Designing a minibinder against PemK

The target is the growth inhibitor PemK from Burkholderiaceae, or possibly one domain of it. The binder is a helical protein of 69 residues.

Target sequence: MDDGIPEAGEVWWVQLAPTMGAEQSGKRPFLVISPKAVNGVIHRVIGVTISRTNHEWQTEIPLSTLPEPCVAQADQIRSVDIEARNAEFRGHKVTEAELESVREAVRPLIGL

Starting binder: SREEMLEYLKKHGDGGVSPEETVVAIALVLALAEKDKEEVKRLKEYVESNPELSGLLKMIDVIEKELNQ

This is the structural model for those sequences.
Amino acid sequence: MDDGIPEAGEVWWVQLAPTMGAEQSGKRPFLVISPKAVNGVIHRVIGVTISRTNHEWQTEIPLSTLPEPCVAQADQIRSVDIEARNAEFRGHKVTEAELESVREAVRPLIGL
Amino acid sequence: SREEMLEYLKKHGDGGVSPEETVVAIALVLALAEKDKEEVKRLKEYVESNPELSGLLKMIDVIEKELNQ
């Protein structure tokens, strides 16, 4: 069902600017890791950015389902207001294993 | 580290939500994904003890309902 609410594992293109001093333009691919049940109530999603640059860091998770080689960047985790960021779904989802790998890479970074 | 994550989120914040609130929201998402009822309970008590985190109570209510279905 396409009700416009992101689901965990989906890749959405989001407007990540403006931040202080940010130079980003256009939309960036963003992997949603928060469950749909949460996303639909709080109007925000938690997720990580996706980049075509792979530094082979422990925080970078290779993704297999997108058109070009890329990694999820667990250290670039964000909470995003999906309405304010003009979020767009283009039909791409990562595997469940990849989603779990990203979530596991995030866990030690938040210090809880 | 938590301090490094808080500093990161301060620089890359998405307006209107503090870095501390965001860190706890991420922890709640991870706890729900693992269906870790004890971690959700721990985080709920932490939120209830910190008035600046009260914005997370709605998210916690949803998570508790998901875990108890």
């Amino acid at each position: 069902m396409d009700d416009g609410i992101p689901e965990a594992g989906e890749v959405w293109w989001v407007q990540l600017a403006p931040t202080m001093g940010a130079e980003q333009s256009g939309k960036r691919p963003f992997l949603v890791i928060s469950p749909k049940a949460v996303n639909g109530v709080i109007h925000r999603v938690i997720g990580v950015t996706i980049s075509r640059t792979n530094h082979e860091w422990q925080t970078e998770i290779p993704l297999s389902t997108l058109p070009e080689p890329c990694v999820a960047q667990a250290d670039q985790i964000r909470s995003v207001d999906i309405e304010a960021r003009n979020a767009e779904f283009r039909g791409h989802k990562v595997t469940e294993a990849e989603l779990e790998s990203v979530r596991e890479a995030v866990r030690p970074l938040i210090g809880l | 580290s938590r301090e490094e994550m808080l500093e990161y989120l301060k620089k890359h914040g998405d307006g209107g939500v503090s870095p501390e609130e965001t860190v706890v929201a991420i922890a709640l998402v991870l706890a729900l994904a693992e269906k870790d009822k004890e971690e959700v309970k721990r985080l709920k008590e932490y939120v209830e003890s910190n008035p600046e985190l009260s914005g997370l109570l709605k998210m916690i209510d949803v998570i508790e309902k998901e875990l108890n279905q």

The site spans PemK helices, strands and loops, with greasy residues such as Val38, Ile46, Ile77 and Ile110 alongside the positively charged Arg44, Arg78, Arg85, Arg103 and Arg107. All structures and binding effects here are computed estimates, untested by experiment.

Each mutant is compared with the parent sequence, the best design so far. Edited residues are always the binder's, and their contact partners are PemK's.

Mutant 1. Is there a predicted binding penalty from Tyr8 to Gln, His12 to Arg, Thr22 to Ser and Met59 to Ile? Tyr8 and His12 hydrogen-bond to Arg78, Thr22 grazes Ser79, and Met59 rests on Val38 and Ile42. Result: yes, a large one. No reliable complex emerges, though an arginine facing Arg78 could plausibly be repelled.

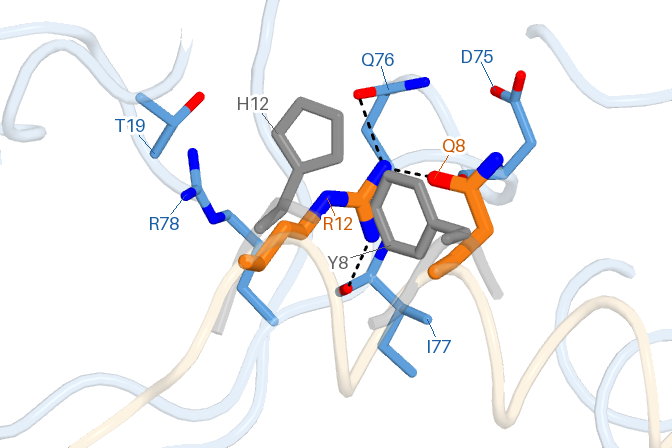
His12 to Arg and Tyr8 to Gln near PemK Gln76, Ile77 and Arg78, with old side chains gray, new ones orange and target residues blue. Each close-up shows one of several predicted models, with close polar atoms joined by dashes; the text goes by what most predictions agree on, which may be fewer bonds.

Mutant 2. What is the net predicted effect of Asp14 to Gln, Leu30 to Pro, Arg42 to Gly and Ile63 to Leu? Asp14 forms salt bridges with Arg44 and Arg85, Leu30 lies against Arg103 and Arg107, Arg42 brushes Leu112, and Ile63 meets Val38. Result: a large loss. The binder's placement becomes uncertain. Gln removes a complementary charge, while proline and glycine may destabilize their helices.

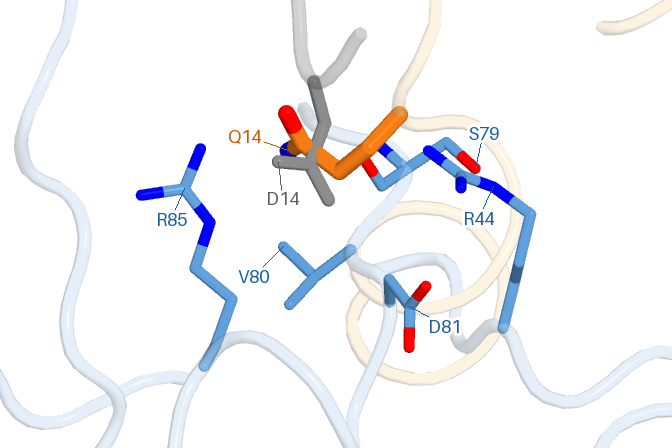
Asp14 to Gln, overlaid on the parent pose near Arg44, Asp81 and Arg85.

Mutant 3. Do His12 to Tyr and Asp14 to Tyr make a better predicted binder? The original residues engage Arg78, Arg44 and Arg85. Result: no, far worse. There is no dependable pose, perhaps because bulky, neutral rings cannot replace an acid among arginines.

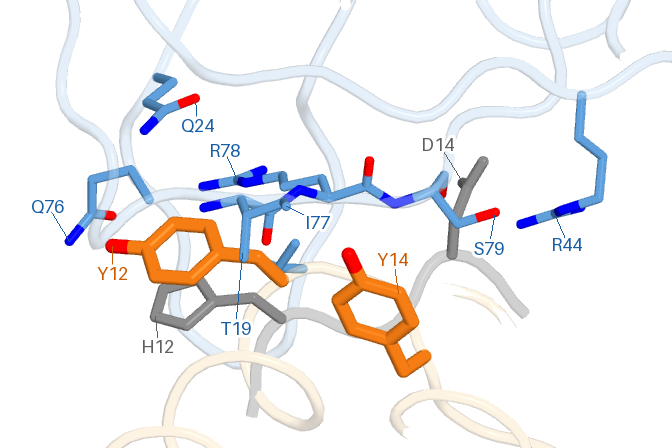
Asp14 to Tyr and His12 to Tyr, overlaid on the parent pose near Arg44 and Arg78.

Mutant 4. Any modeled penalty from His12 to Glu, Val17 to Pro, Ala33 to Met and Val62 to Ala? His12 contacts Arg78, Val17 meets Arg44, Ala33 meets Arg103, and Val62 touches Ala37 and Val41. Result: yes, a heavy one. Without a trustworthy complex, the cause stays open.

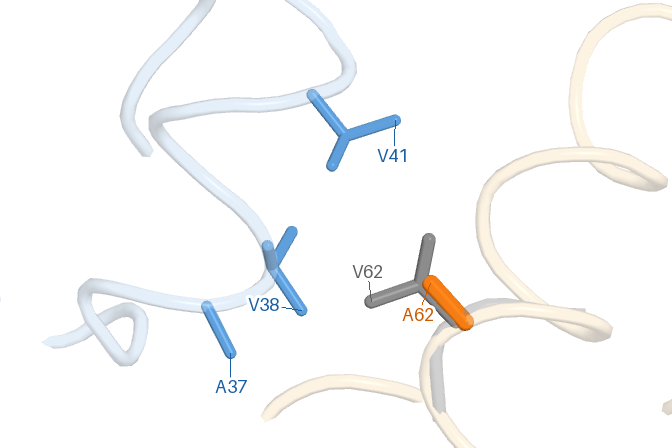
Val62 to Ala, overlaid on the parent pose near Ala37, Val38 and Val41.

Mutant 5. What is the net effect on computed binding of Val23 to Leu and Leu32 to Tyr? Val23 sits against Leu112, and Leu32 against Pro35. Result: a gain, and this becomes the parent sequence. Leu23 now reaches Ile110, Tyr32 keeps Pro35, and binder Val29 and Val62 pick up Ile33 and Val38 respectively. Fuller hydrophobic packing probably helps, though neither edit is tested alone.

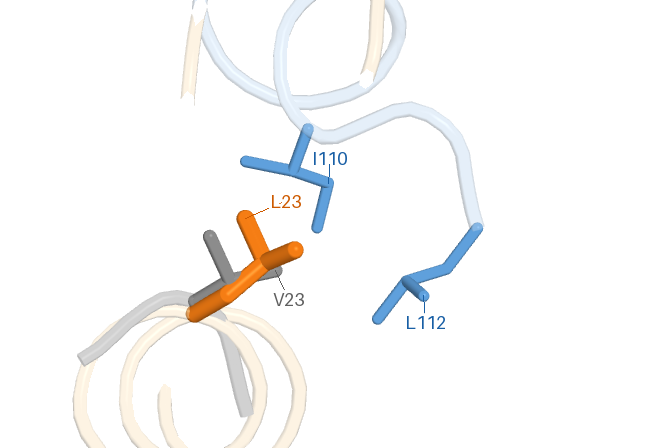
Val23 to Leu beside Ile110 and Leu112.

Mutant 6. Is the mutant with Leu30 to Pro, Glu34 to Asp, Met59 to Ala and Glu66 to Asp predicted to bind better? Leu30 and Glu34 share Arg107, while Met59 covers Val38 and Ile42, and Glu66 touches Ala37. Result: no, much worse. Asp34 retains a salt bridge to Arg107, but Pro30 trades its arginine contacts for Ile110, and Ala59 and Asp66 make little contact. A strained helix and thinner packing are likely causes.

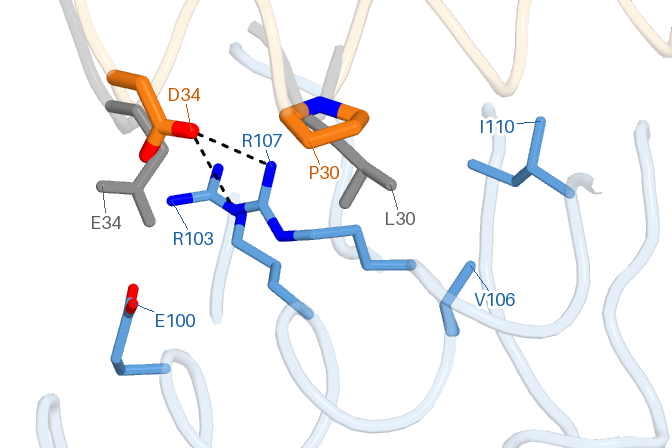
Leu30 to Pro and Glu34 to Asp near Arg103, Arg107 and Ile110.

Mutant 7. Do Gly15 to Glu and Ile26 to Tyr carry a predicted penalty? Gly15 skims Arg44, and Ile26 nestles among Ile46, Ile77 and Ile110. Result: yes, a penalty. Tyr26 touches more residues, including Ile33 and Val106, but Glu15 finds no stable partner and binder Asp14 loses its backbone hydrogen bond to Arg44. The ring may crowd the patch, or the loop may need glycine's flexibility.

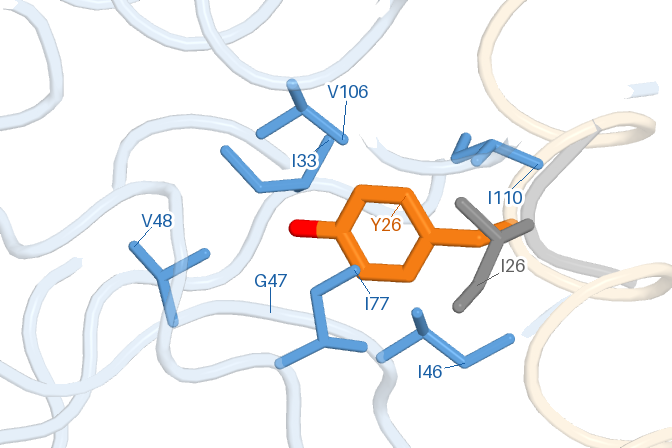
Ile26 to Tyr among Ile33, Ile46, Ile77, Val106 and Ile110.

Mutant 8. Where do Ile26 to Asp and Glu34 to Leu leave predicted binding? Ile26 occupies the isoleucine patch, and Glu34 pairs with Arg107. Result: a large net loss. No convincing pose remains. Burying a charge and removing a salt bridge could both be costly.

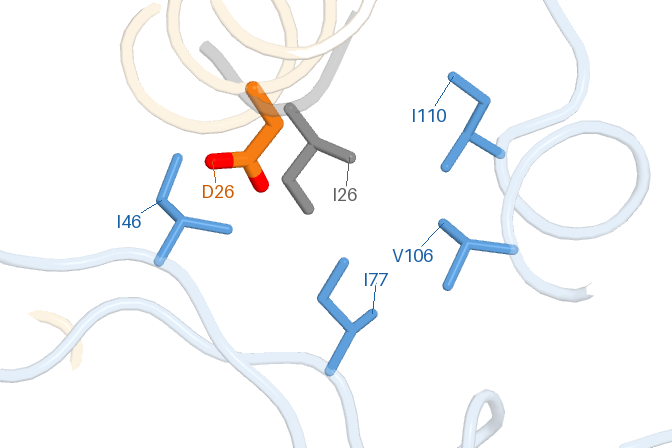
Ile26 to Asp, overlaid on the parent pose near Ile46, Ile77 and Ile110.

Mutant 9. Do Glu4 to Ala, Met5 to Asp, Ile26 to Thr and Val62 to Ala give a better predicted binder? Glu4 has no lasting partner, Met5 touches Ile77 and Leu109, Ile26 fills the isoleucine patch, and Val62 meets Ala37, Val38 and Val41. Result: yes, better, and all four edits enter the parent sequence. Thr26 keeps all three isoleucines, Ala62 keeps only Val41, and Ala4 and Asp5 make no steady contact. Binder Val24 gains Leu112, Ala25 gains Ile46, and Asp14 adds packing against Arg85. Smaller side chains may let the binder settle closer.

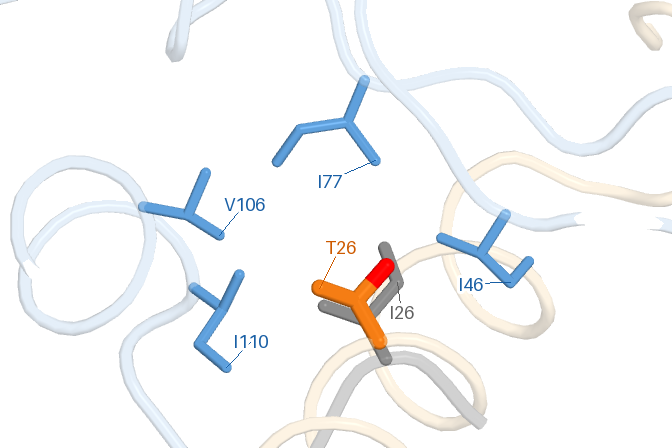
Ile26 to Thr among Ile46, Ile77, Val106 and Ile110.

Mutant 10. Any predicted cost from Leu9 to Thr and Asp14 to Leu? Leu9 grazes Arg85, while Asp14 forms a salt bridge with it and hydrogen-bonds to Arg44 and the Asp81 backbone. Result: yes, a penalty. Thr9 only brushes Ile77, and Leu14 only brushes Arg85. Binder Gly15 takes over the bond to Arg44, but that probably cannot make up for the missing carboxylate.

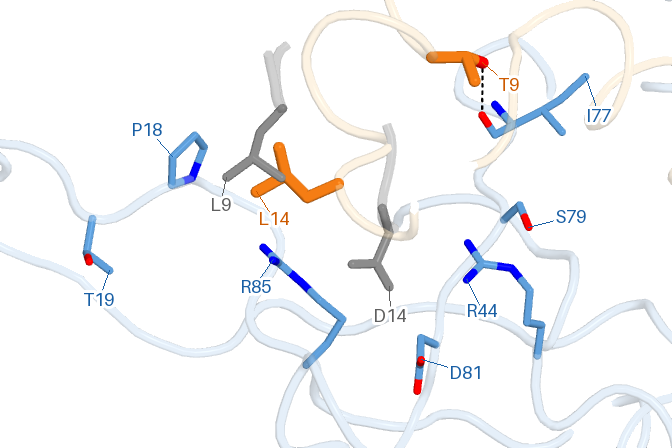
Asp14 to Leu and Leu9 to Thr near Arg44, Asp81 and Arg85.

Mutant 11. What is the net modeled effect of Leu9 to Met, Val17 to Leu, Lys58 to Met and Glu66 to Tyr? Val17 rests on Arg44 and Glu66 on Ala37, while Leu9 and Lys58 lightly touch Arg85 and Val41 respectively. Result: a steep loss. Leu17 adds Ser79 and Met58 settles on Val41, but Met9 and Tyr66 lack steady partners. Binder Asp14 loses its hydrogen bonds to Arg44 and Asp81, suggesting a displaced loop.

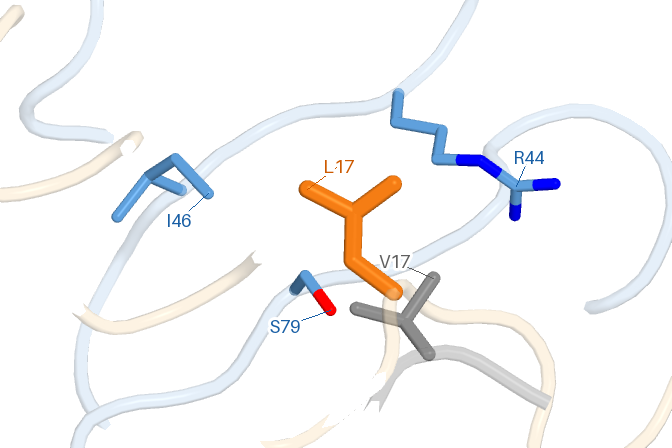
Val17 to Leu near Arg44, Ile46 and Ser79.

Mutant 12. Are Thr26 to Ile and Glu34 to Lys predicted to improve binding? Thr26 sits in the isoleucine patch, and Glu34 pairs with Arg107. Result: no, far worse. No pose is reliable. Earlier parents accommodate Ile26, so the likelier cause is lysine facing a positively charged arginine.

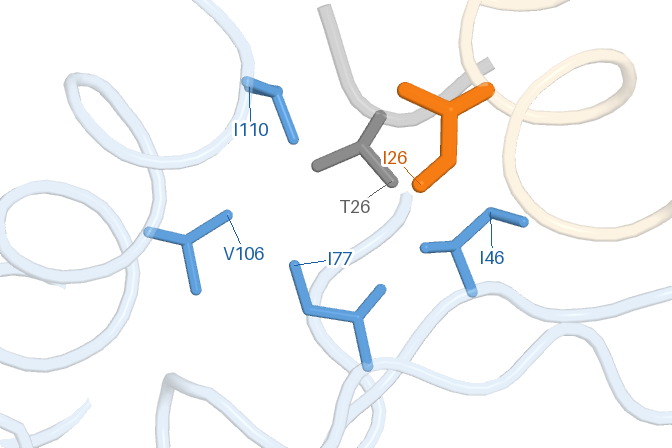
Thr26 to Ile, overlaid or posed beside Ile46, Ile77 and Ile110.

Mutant 13. Is a penalty expected from Ala27 to Ile, Val29 to Leu, Leu30 to Phe and Glu66 to Val? Ala27 grazes Ile110 and Leu112, and Val29 fits against Ile33, Ser34, Pro35 and Ile46. Leu30 meets Arg103 and Arg107, and Glu66 meets Ala37. Result: yes, a large one. The complex is poorly defined, possibly because three enlarged side chains overfill the face of the binder's second helix.

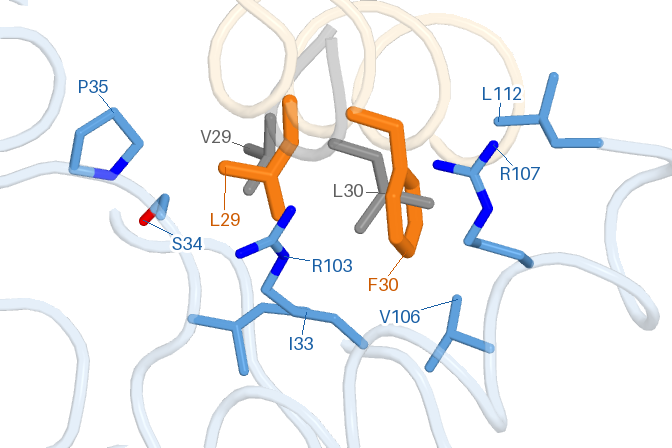
Leu30 to Phe and Val29 to Leu near Ile33, Pro35, Arg103 and Arg107.

Mutant 14. How does computed binding change with Leu9 to Trp, Asp14 to Glu, Glu34 to Lys and Ile63 to Met? Leu9 skims Arg85, the two acids pair with Arg85 and Arg107, and Ile63 touches Val38. Result: a large net loss. The binder shifts, with Trp9 lacking a partner and Met63 still on Val38. Glu14 merely grazes Arg85, and Lys34 puts like charge beside Arg107. Losing both salt bridges probably matters, and charge alone may not suffice at position 14.

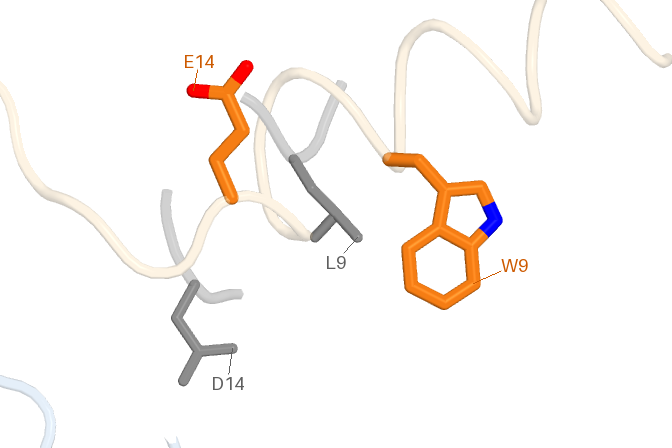
Asp14 to Glu and Leu9 to Trp, with the old binder overlaid on the new pose and no target residue close enough to draw.

Mutant 15. Do Asp14 to Gln, Val24 to Thr, Leu30 to Ile and Glu34 to Asn yield a better predicted binder? Asp14 and Glu34 hold those salt bridges, Val24 meets Leu112, and Leu30 lies along Arg103 and Arg107. Result: no, much worse. Ile30 keeps its partners and Gln14 hydrogen-bonds to Arg44 and Ser79, but Thr24 and Asn34 make only faint contact. Neutral amides seem poor substitutes for the acids.

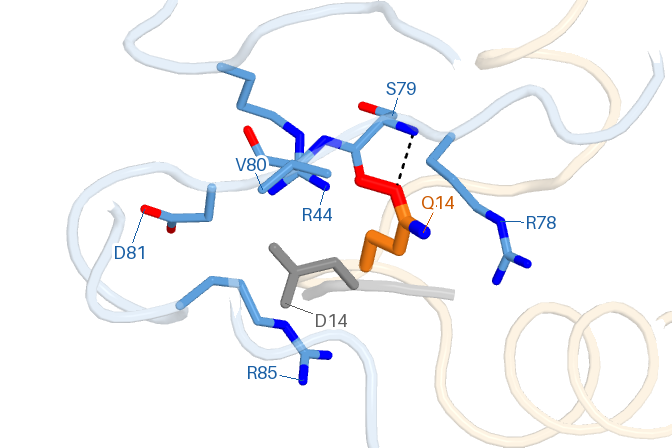
Asp14 to Gln near Arg44, Ser79, Asp81 and Arg85.

Mutant 16. Any predicted penalty from Val29 to Leu and Glu66 to Tyr? Val29 is tucked against Ile33, Ser34, Pro35 and Ile46, and Glu66 touches Ala37. Result: yes, a severe one. No credible pose appears. Leucine may be too long here, although both mutants containing it also change Glu66.

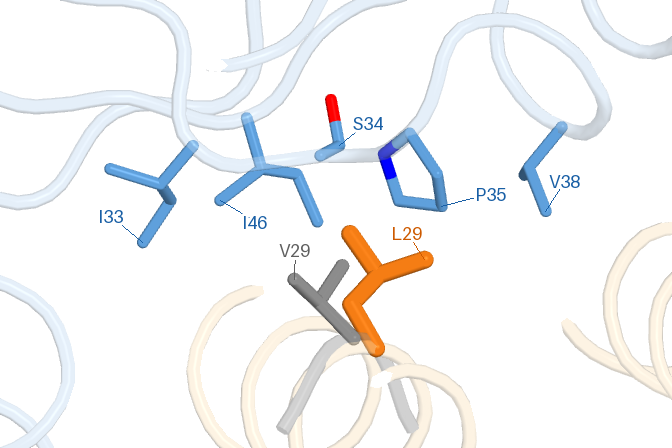
Val29 to Leu near Ile33, Ser34, Pro35 and Ile46.

Mutant 17. What is the net predicted effect of Leu9 to Phe and Ala33 to Lys? Leu9 brushes Arg85, and Ala33 sits against Arg103. Result: a large loss. The binder's position is unresolved. Lysine could crowd or repel Arg103, but Phe9 may also contribute.

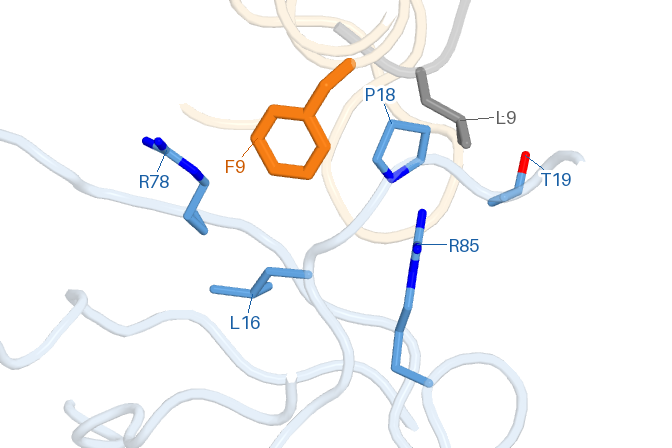
Leu9 to Phe near Leu16, Pro18, Arg78 and Arg85.

Mutant 18. Is the mutant with Asp14 to Met and Val17 to His predicted to bind better? Asp14 links Arg44, Asp81 and Arg85, and Val17 leans on Arg44. Result: no, far worse. The pose moves, Met14 lands on Arg78, and binder Arg42 loses its hydrogen bond to the Leu112 backbone. His17 hydrogen-bonds to Arg44 and Ser79, apparently too little to replace the aspartate's network.

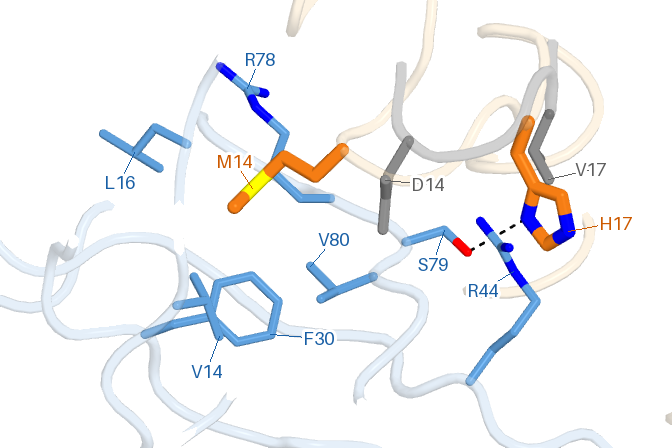
Asp14 to Met and Val17 to His near Arg44, Arg78 and Ser79.

The best design is mutant 9, predicted to bind far better than the start, with a confidently modeled interface. It carries Glu4 to Ala, Met5 to Asp, Val23 to Leu, Ile26 to Thr, Leu32 to Tyr and Val62 to Ala.

Final binder: SREADLEYLKKHGDGGVSPEETLVATALVLAYAEKDKEEVKRLKEYVESNPELSGLLKMIDAIEKELNQ

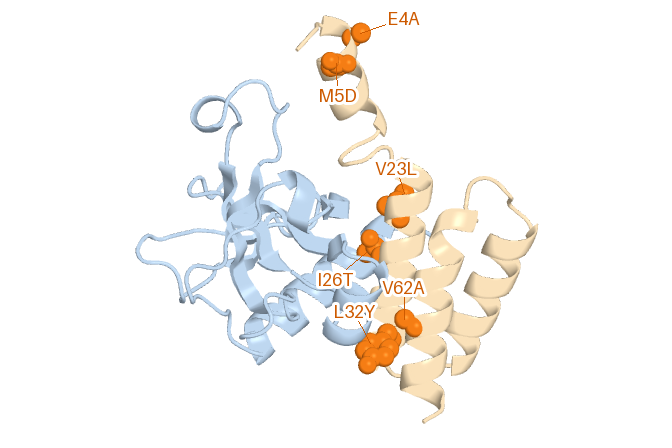
The final complex, with PemK pale blue, the binder pale orange and side chains that differ from the start as orange spheres.

What does PemK want from a binder? Because the edits come in groups, single-position preferences are inferences. The predictions favor two acidic anchors: binder Asp14 against the target's Arg44, Asp81 and Arg85, and binder Glu34 against its Arg107. Every mutant that alters either fares worse.

Between them, the predictions favor a closely fitted second helix. Binder Leu23 and Val24 supply greasy surface for Ile110 and Leu112, compact Thr26 fits the isoleucine patch, and Val29 and Tyr32 meet Pro35. Leu30 and a small Ala33 lie against Arg103. On the fourth helix, hydrophobic Met59, Ala62 and Ile63 cover the target's Val38, Val41 and Ile42.

The predictions argue against positive charges facing PemK's arginines, proline at binder position 30, a charge or large ring at 26, and extra bulk at 29 and 33. New contacts appear to be worth little when they come at the expense of the acidic anchors.